Biochemist: The target is a response regulator receiver protein from Polaromonas, possibly just one domain of it: MALKVFLVEDSAAQRAYLAQALRAEAKVEIVGIAETEHQAIHWLDNNADQWDIALVDLFLGEGSGAGVIQHCHDRRPDQSVFVMTNHSQNEALLHHCKLLGADAVYHKATELENLLALLQESAHSNSRCVAQ

The starting design is a 64-residue minibinder: SPTFESADDEELYRIRAGVVRALVTKAVRNGDSIAELRETVRKDFGPEFIEVFDAKVRRVRAAQ

Folding the sequences together gives this model.
């Protein structure tokens, strides 16, 4: 079963890199890409049942990844939100992202392999649950 | 508006401001104390984010 990934990233170079890395993974399918908070929220509102993982960059040139995380707060239990960032994470920022509803926060430059490994594990272990 | 010495500093500011604004939205939705959250933001993010906090509170309240 393919893990359905929604990617939120405003950098064309980062989108291309992340999309290539994700598409190289067996059992992963990119089902949507958004570049701004507004685009991401629009996609989520129209595709509520079509994603398993939302992969969200905290920095979006227009809007905020934090707003996207908060928008996903009432998601189904089988949906996860993973945050990506290029910046040093201090405990306060990490804590508040998790309070907004993020399941994990990853540093793009140093933790991409960890993220990819988690996605592979999730594809093996998680079945989609029936939503209400 | 803050003045930034580098693009990296500006990007980090935008990230932290976005988190602050999202925390306001969450607090209003949940009925949490805005005054207590304001102190948390001042302590955890710094006093420079209080204007961001207050502006978002005003915007959310005006939209109700």
């Amino acid at each position: 079963m393919a893990l359905k990934v929604f990617l939120v990233e405003d950098s064309a170079a980062q989108r291309a890199y992340l999309a290539q890395a994700l598409r190289a993974e067996a059992k992963v399918e990119i089902v949507g890409i958004a570049e701004t908070e507004h685009q991401a929220i629009h996609w989520l509102d129209n595709n509520a049942d079509q994603w398993d993982i939302a992969l969200v960059d905290l920095f979006l040139g227009e809007g905020s990844g934090a707003g996207v995380i908060q928008h996903c707060h009432d998601r189904r239990p089988d949906q996860s939100v993973f945050v990506m960032t290029n910046h040093s994470q201090n405990e306060a920022l990490l804590h508040h992202c998790k309070l907004l509803g993020a399941d994990a926060v990853y540093h793009k430059a140093t933790e991409l392999e960890n993220l990819l490994a988690l996605l592979q594990e999730s594809a093996h272990s998680n079945s989609r649950c029936v939503a209400q | 508006s803050p003045t930034f010495e580098s693009a990296d500093d500006e990007e980090l500011y935008r990230i932290r401001a976005g988190v602050v604004r999202a925390l306001v939205t969450k607090a209003v939705r949940n009925g949490d104390s805005i005054a207590e959250l304001r102190e948390t933001v001042r302590k955890d993010f710094g006093p420079e984010f209080i204007e961001v906090f207050d502006a978002k509170v005003r915007r959310v309240r005006a939209a109700q």

Where does it sit?

Structural biologist: Its first helix lies across target loops bearing Leu58, Phe59 and His87, and target helices bearing Ala66, Gln70, Leu93, His96 and Leu100. Its second helix also reaches target His96. Every structure and outcome here is computed, and none is measured.

Biochemist: What does changing binder aspartate 8 to histidine and glutamate 11 to valine do to binding? Asp8 grazes target His87, while Glu11 hydrogen-bonds to it and rests against target Phe59.

Structural biologist: It weakens predicted binding, and no reliable pose emerges. Losing the hydrogen bond may matter, but the two changes can't be separated.

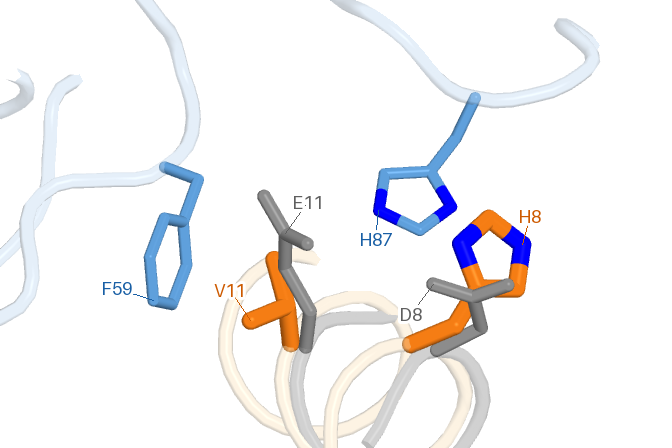
Aspartate 8 to histidine and glutamate 11 to valine on the earlier pose, with old side chains gray, new ones orange, and target Phe59 and His87 blue. Each close-up shows one of several predicted models, with close polar atoms joined by dashes; a bond that most other predictions lack is treated as absent in the text.

Biochemist: Binder Ile15 lies against target Leu58, Phe59, His87 and Leu93. Is isoleucine 15 to glutamate predicted to improve on the running best?

Structural biologist: Yes, greatly, and it is carried forward. Glu15 still meets target Leu58 and Phe59 and adds a hydrogen bond to target Thr85. Binder Val19 gains target Leu58, while binder Lys26 eases off target Leu100. The new bond probably outweighs having the like charge of target Asp57 nearby.

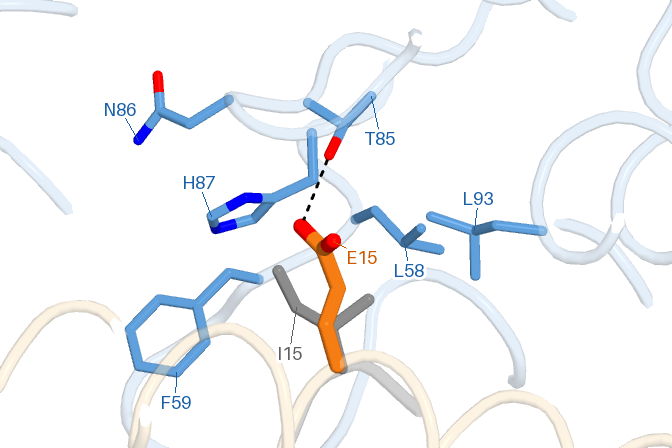
Isoleucine 15 to glutamate, among target Leu58, Phe59, Thr85 and His87.

Biochemist: Binder Leu23 touches target His96 and Leu100. Is leucine 23 to lysine expected to increase affinity?

Structural biologist: No, a large decrease is expected, with no dependable placement. A charge is probably costly against this largely nonpolar patch.

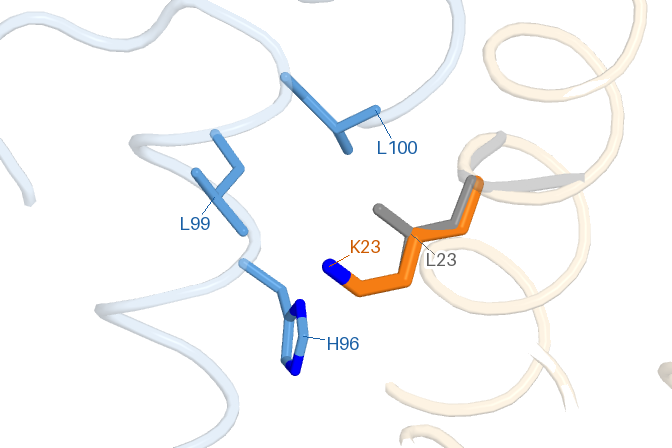
Leucine 23 to lysine on the earlier pose, near target His96, Leu99 and Leu100.

Biochemist: Binder Gly18 just brushes target Ser64 and Ala66. Say whether glycine 18 to methionine raises binding.

Structural biologist: It doesn't; it lowers predicted binding. Met18 reaches target Phe59 and Ser64, and contacts form elsewhere, but binder Val19 loses target Leu58. The added bulk may shift the helix.

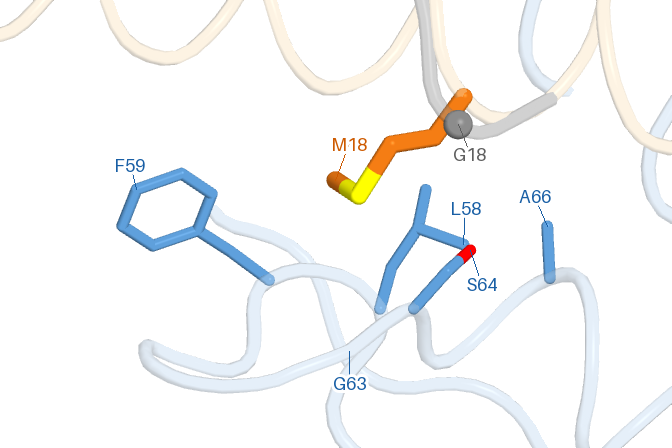
Glycine 18 to methionine, beside target Phe59, Ser64 and Ala66.

Biochemist: Good or bad for binding: glutamate 15 to leucine with leucine 23 to isoleucine? These binder positions hold the bond to target Thr85 and the contact with target His96 and Leu100.

Structural biologist: Very bad, by prediction, and the pose is uncertain. Leucine's side chain can't hydrogen-bond, though isoleucine's different branching could also contribute.

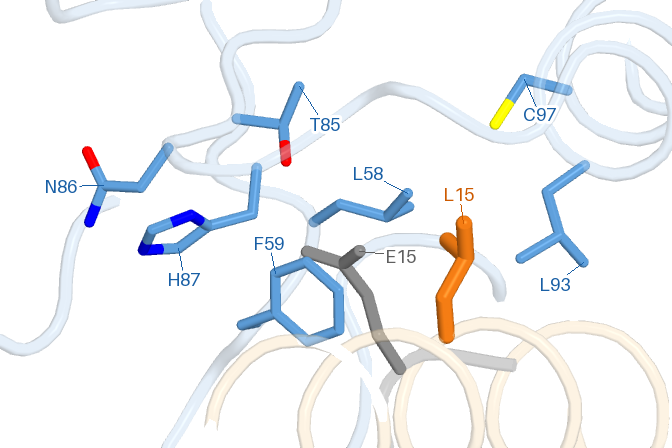
Glutamate 15 to leucine, among target Leu58, Phe59, Thr85 and His87.

Biochemist: At those same contacts, classify the effect of glutamate 15 to valine with leucine 23 to asparagine.

Structural biologist: Computed binding is sharply decreased, without a trustworthy pose. Plausibly both are mismatched: a nonpolar group replaces a hydrogen-bonding one, and a polar group replaces a greasy one.

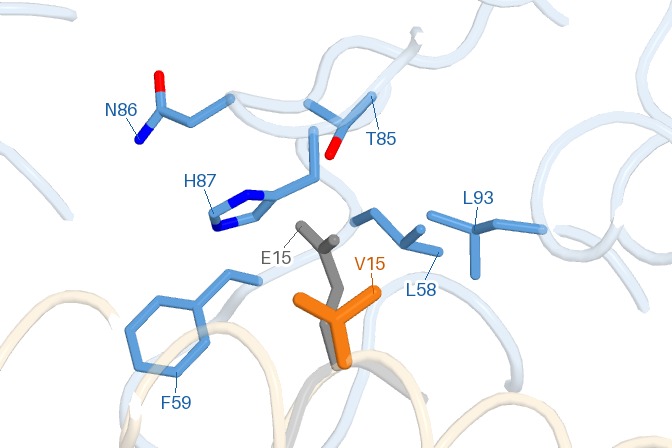
Glutamate 15 to valine on the earlier pose, near target Leu58, Phe59 and Thr85.

Biochemist: Binder Lys26 now skims target Gln70, Leu99 and Leu100, and binder Val28 has no lasting contact. What do lysine 26 to alanine and valine 28 to phenylalanine do?

Structural biologist: They strengthen predicted binding, and both enter the running best. Ala26 hardly touches the target, and Phe28 finds no consistent partner. Binder Asp8 and Glu15 gain hydrogen bonds to target His87, while binder Val19 and Asp44 lose packing against target Leu58 and His96, respectively. The benefit may be indirect, and neither change can be singled out.

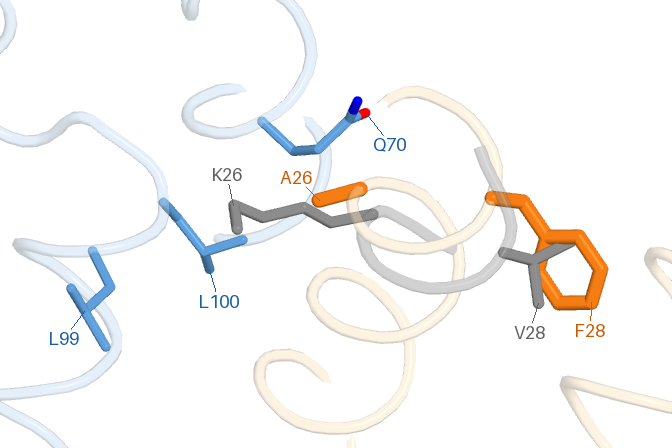
Lysine 26 to alanine and valine 28 to phenylalanine, with target Gln70, Leu99 and Leu100.

Biochemist: Binder Glu15 now bonds to target Thr85 and His87 and touches target Leu58, Phe59 and Leu93. Is glutamate 15 to tyrosine a predicted improvement?

Structural biologist: No, a big step backward, leaving the pose unresolved. The bulky ring probably can't reproduce glutamate's hydrogen bonds.

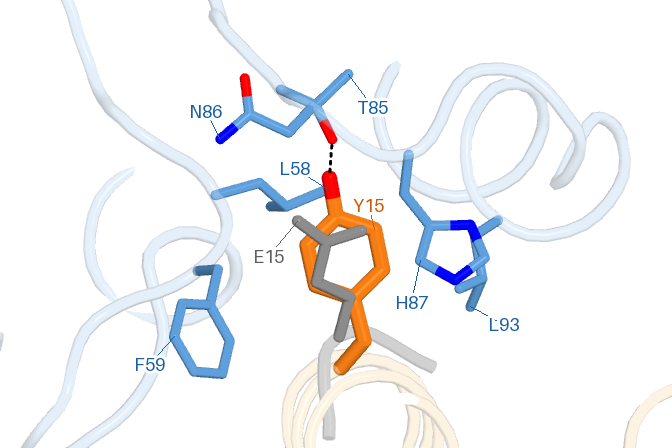
Glutamate 15 to tyrosine, among target Phe59, Thr85, His87 and Leu93.

Biochemist: Binder Glu11 rests on target Phe59 and His87, and binder Arg16 grazes target Asn90 and Leu93. Should glutamate 11 to tryptophan with arginine 16 to methionine increase affinity?

Structural biologist: No, little difference is expected, and neither is kept. Trp11 retains only target Phe59, Met16 settles against target Leu93, and binder Arg14 loses its bond to the backbone of target Leu60. Gains and losses may cancel.

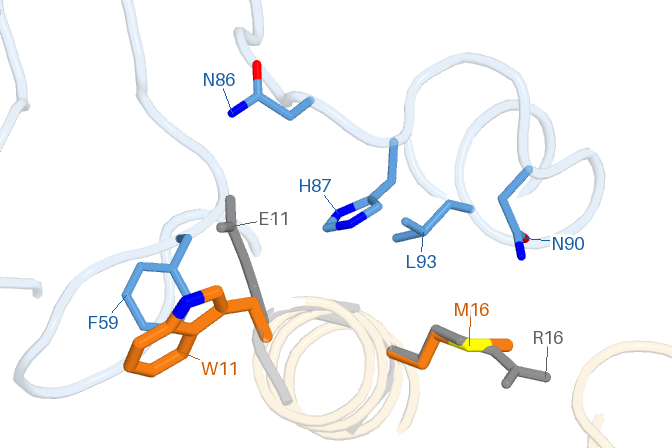
Glutamate 11 to tryptophan and arginine 16 to methionine, with target Phe59, His87 and Leu93.

Biochemist: Binder Val19 contacts target Ala66 and Leu93, and binder Arg29 contacts target His73. Say whether valine 19 to leucine with arginine 29 to histidine raises binding.

Structural biologist: It doesn't; modelled binding falls. Leu19 adds target Cys97, and His29 trades target His73 for a hydrogen bond to target Asp74. Those contacts don't explain the decline.

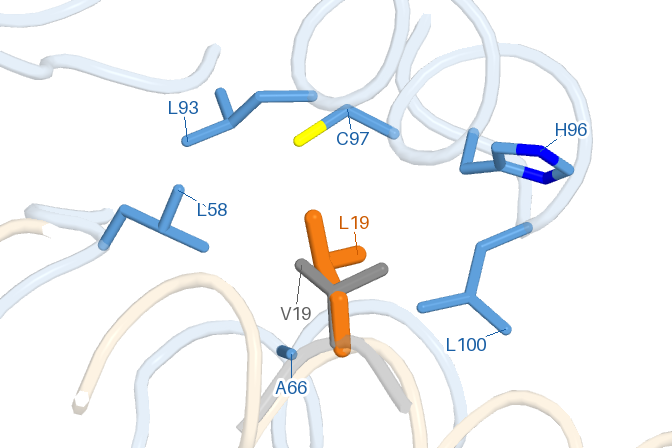
Valine 19 to leucine, near target Ala66, Leu93 and Cys97.

Biochemist: Binder Thr25 leans on target Gln70. Good or bad: threonine 25 to valine?

Structural biologist: Very bad for predicted binding. Val25 keeps no stable contact, and binder Asp8 loses its hold on target His87. Since valine is about threonine's size, the hydroxyl likely matters.

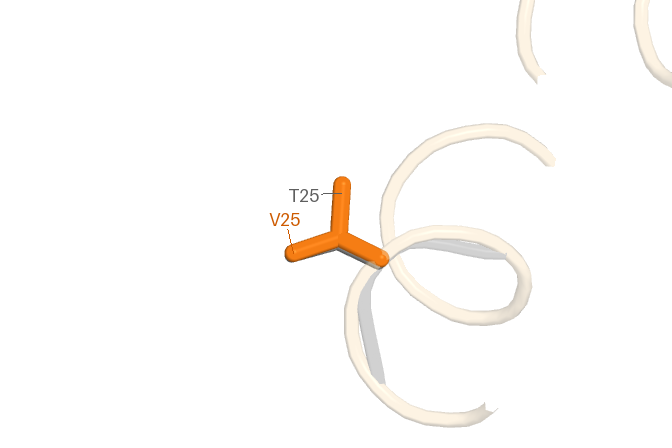
Threonine 25 to valine, with the earlier binder laid onto the new pose and no target residue near enough to draw.

Biochemist: Binder Ala26 lightly touches target Gln70 and Leu100. How would you classify alanine 26 to methionine?

Structural biologist: Predicted binding is greatly decreased, with no settled pose. Crowding is possible, but the long lysine fits here in earlier designs, so size alone doesn't explain it.

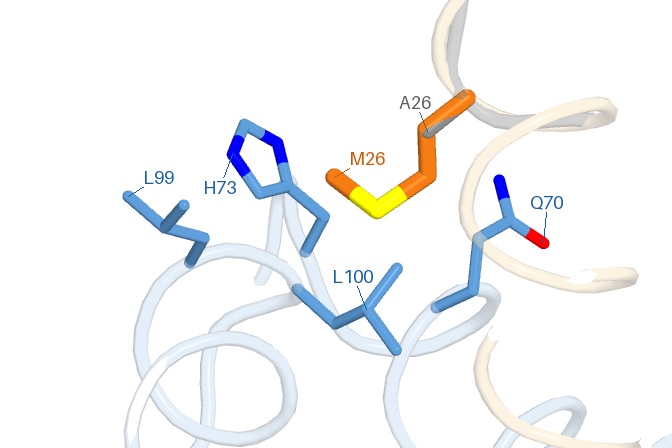
Alanine 26 to methionine on the earlier pose, near target Gln70, His73 and Leu100.

Biochemist: What does binder valine 19 to tyrosine do, where valine meets target Ala66 and Leu93?

Structural biologist: It severely weakens computed binding, and the binder can't be placed reliably. The ring is probably too large for the space.

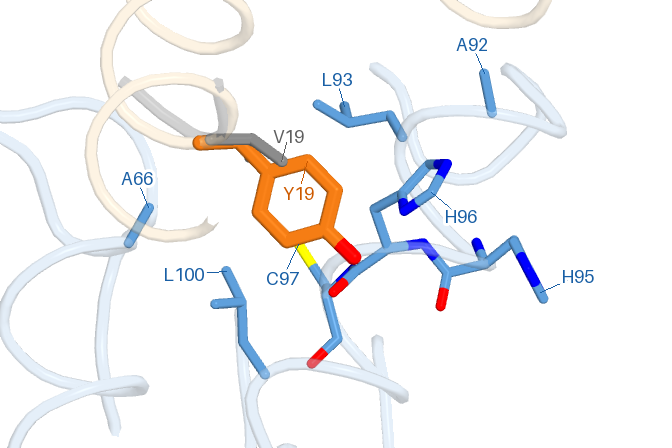
Valine 19 to tyrosine on the earlier pose, among target Ala66, Leu93, His96 and Cys97.

Biochemist: Binder Arg14 lies on target Phe59 and bonds to the backbone of target Leu60 and Gly61, while binder Glu15 bonds to target Thr85 and His87. Is arginine 14 to serine with glutamate 15 to tyrosine an improvement?

Structural biologist: No, a large predicted setback, with no clear pose. Tyrosine alone is already very damaging, so serine's share is unknown.

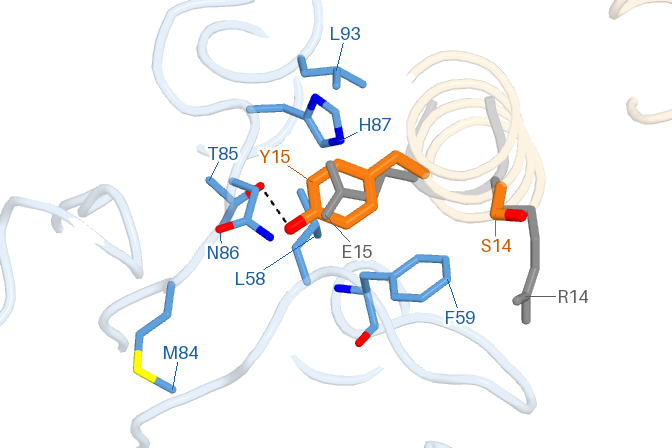
Arginine 14 to serine and glutamate 15 to tyrosine, with target Phe59, Thr85 and His87.

Biochemist: Is binder leucine 23 to serine, at the contact with target His96 and Leu100, expected to increase affinity?

Structural biologist: No, a decrease is expected. Ser23 scarcely reaches either residue, suggesting that leucine's nonpolar bulk is useful.

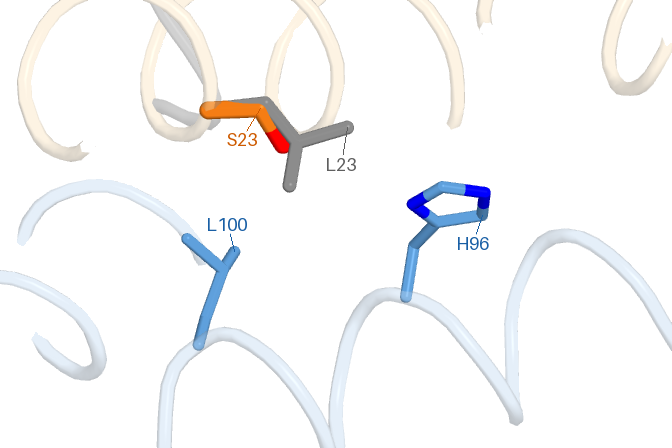
Leucine 23 to serine, beside target His96 and Leu100.

Biochemist: Say whether binder arginine 16 to isoleucine raises binding. The arginine only brushes target Asn90 and Leu93.

Structural biologist: It does in the prediction, and this variant becomes the running best. Ile16 touches the same pair just as lightly, but target Leu93 now meets binder Phe45 instead of binder Glu15. Subtle repacking may be responsible.

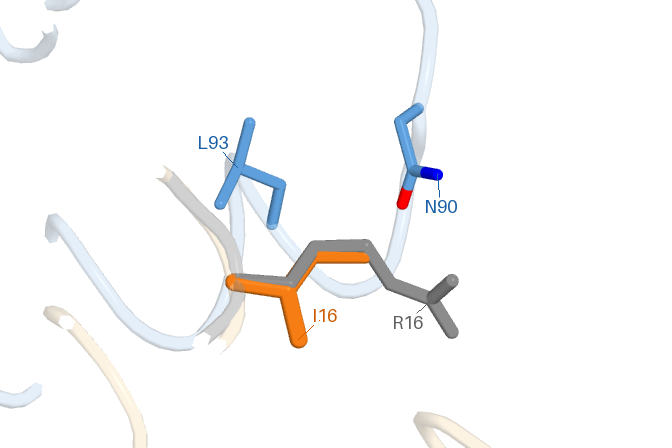
Arginine 16 to isoleucine, beside target Asn90 and Leu93.

Biochemist: Which variant ranks highest overall?

Structural biologist: That one, predicted to bind far better than the start. It combines isoleucine 15 to glutamate, arginine 16 to isoleucine, lysine 26 to alanine and valine 28 to phenylalanine: SPTFESADDEELYREIAGVVRALVTAAFRNGDSIAELRETVRKDFGPEFIEVFDAKVRRVRAAQ

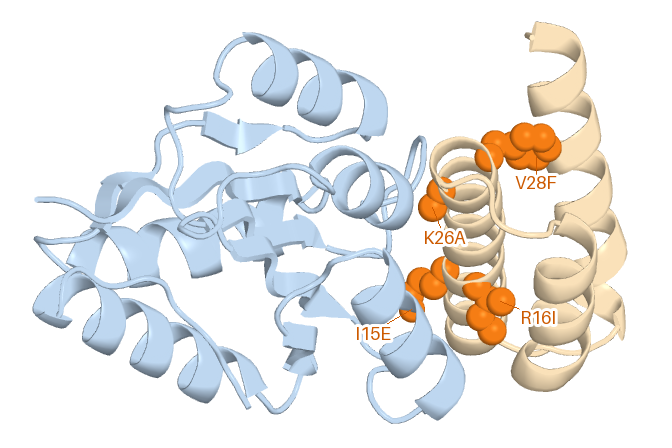
The final complex, with the target pale blue, the binder pale orange, and side chains that differ from the start as orange spheres.

Biochemist: So what does this target want from a binder?

Structural biologist: The predictions favor a helix with a polar anchor and a nonpolar middle. The anchor is binder Glu15, hydrogen-bonded to target Thr85 and His87. Binder Asp8, Glu11 and Arg14 add bonds to the neighboring loops, though no variant isolates their worth.

Further along, they favor compact valine at binder position 19 against target Ala66 and Leu93, leucine at 23 against target His96 and Leu100, and threonine at 25 against target Gln70. At the binder's margins, Ile16 is preferred to arginine, and Ala26 and Phe28 are supported as a pair.

They disfavor nonpolar or aromatic replacements for binder Glu15, methionine at 18 or 26, tyrosine at 19, lysine or serine at 23, and valine at 25.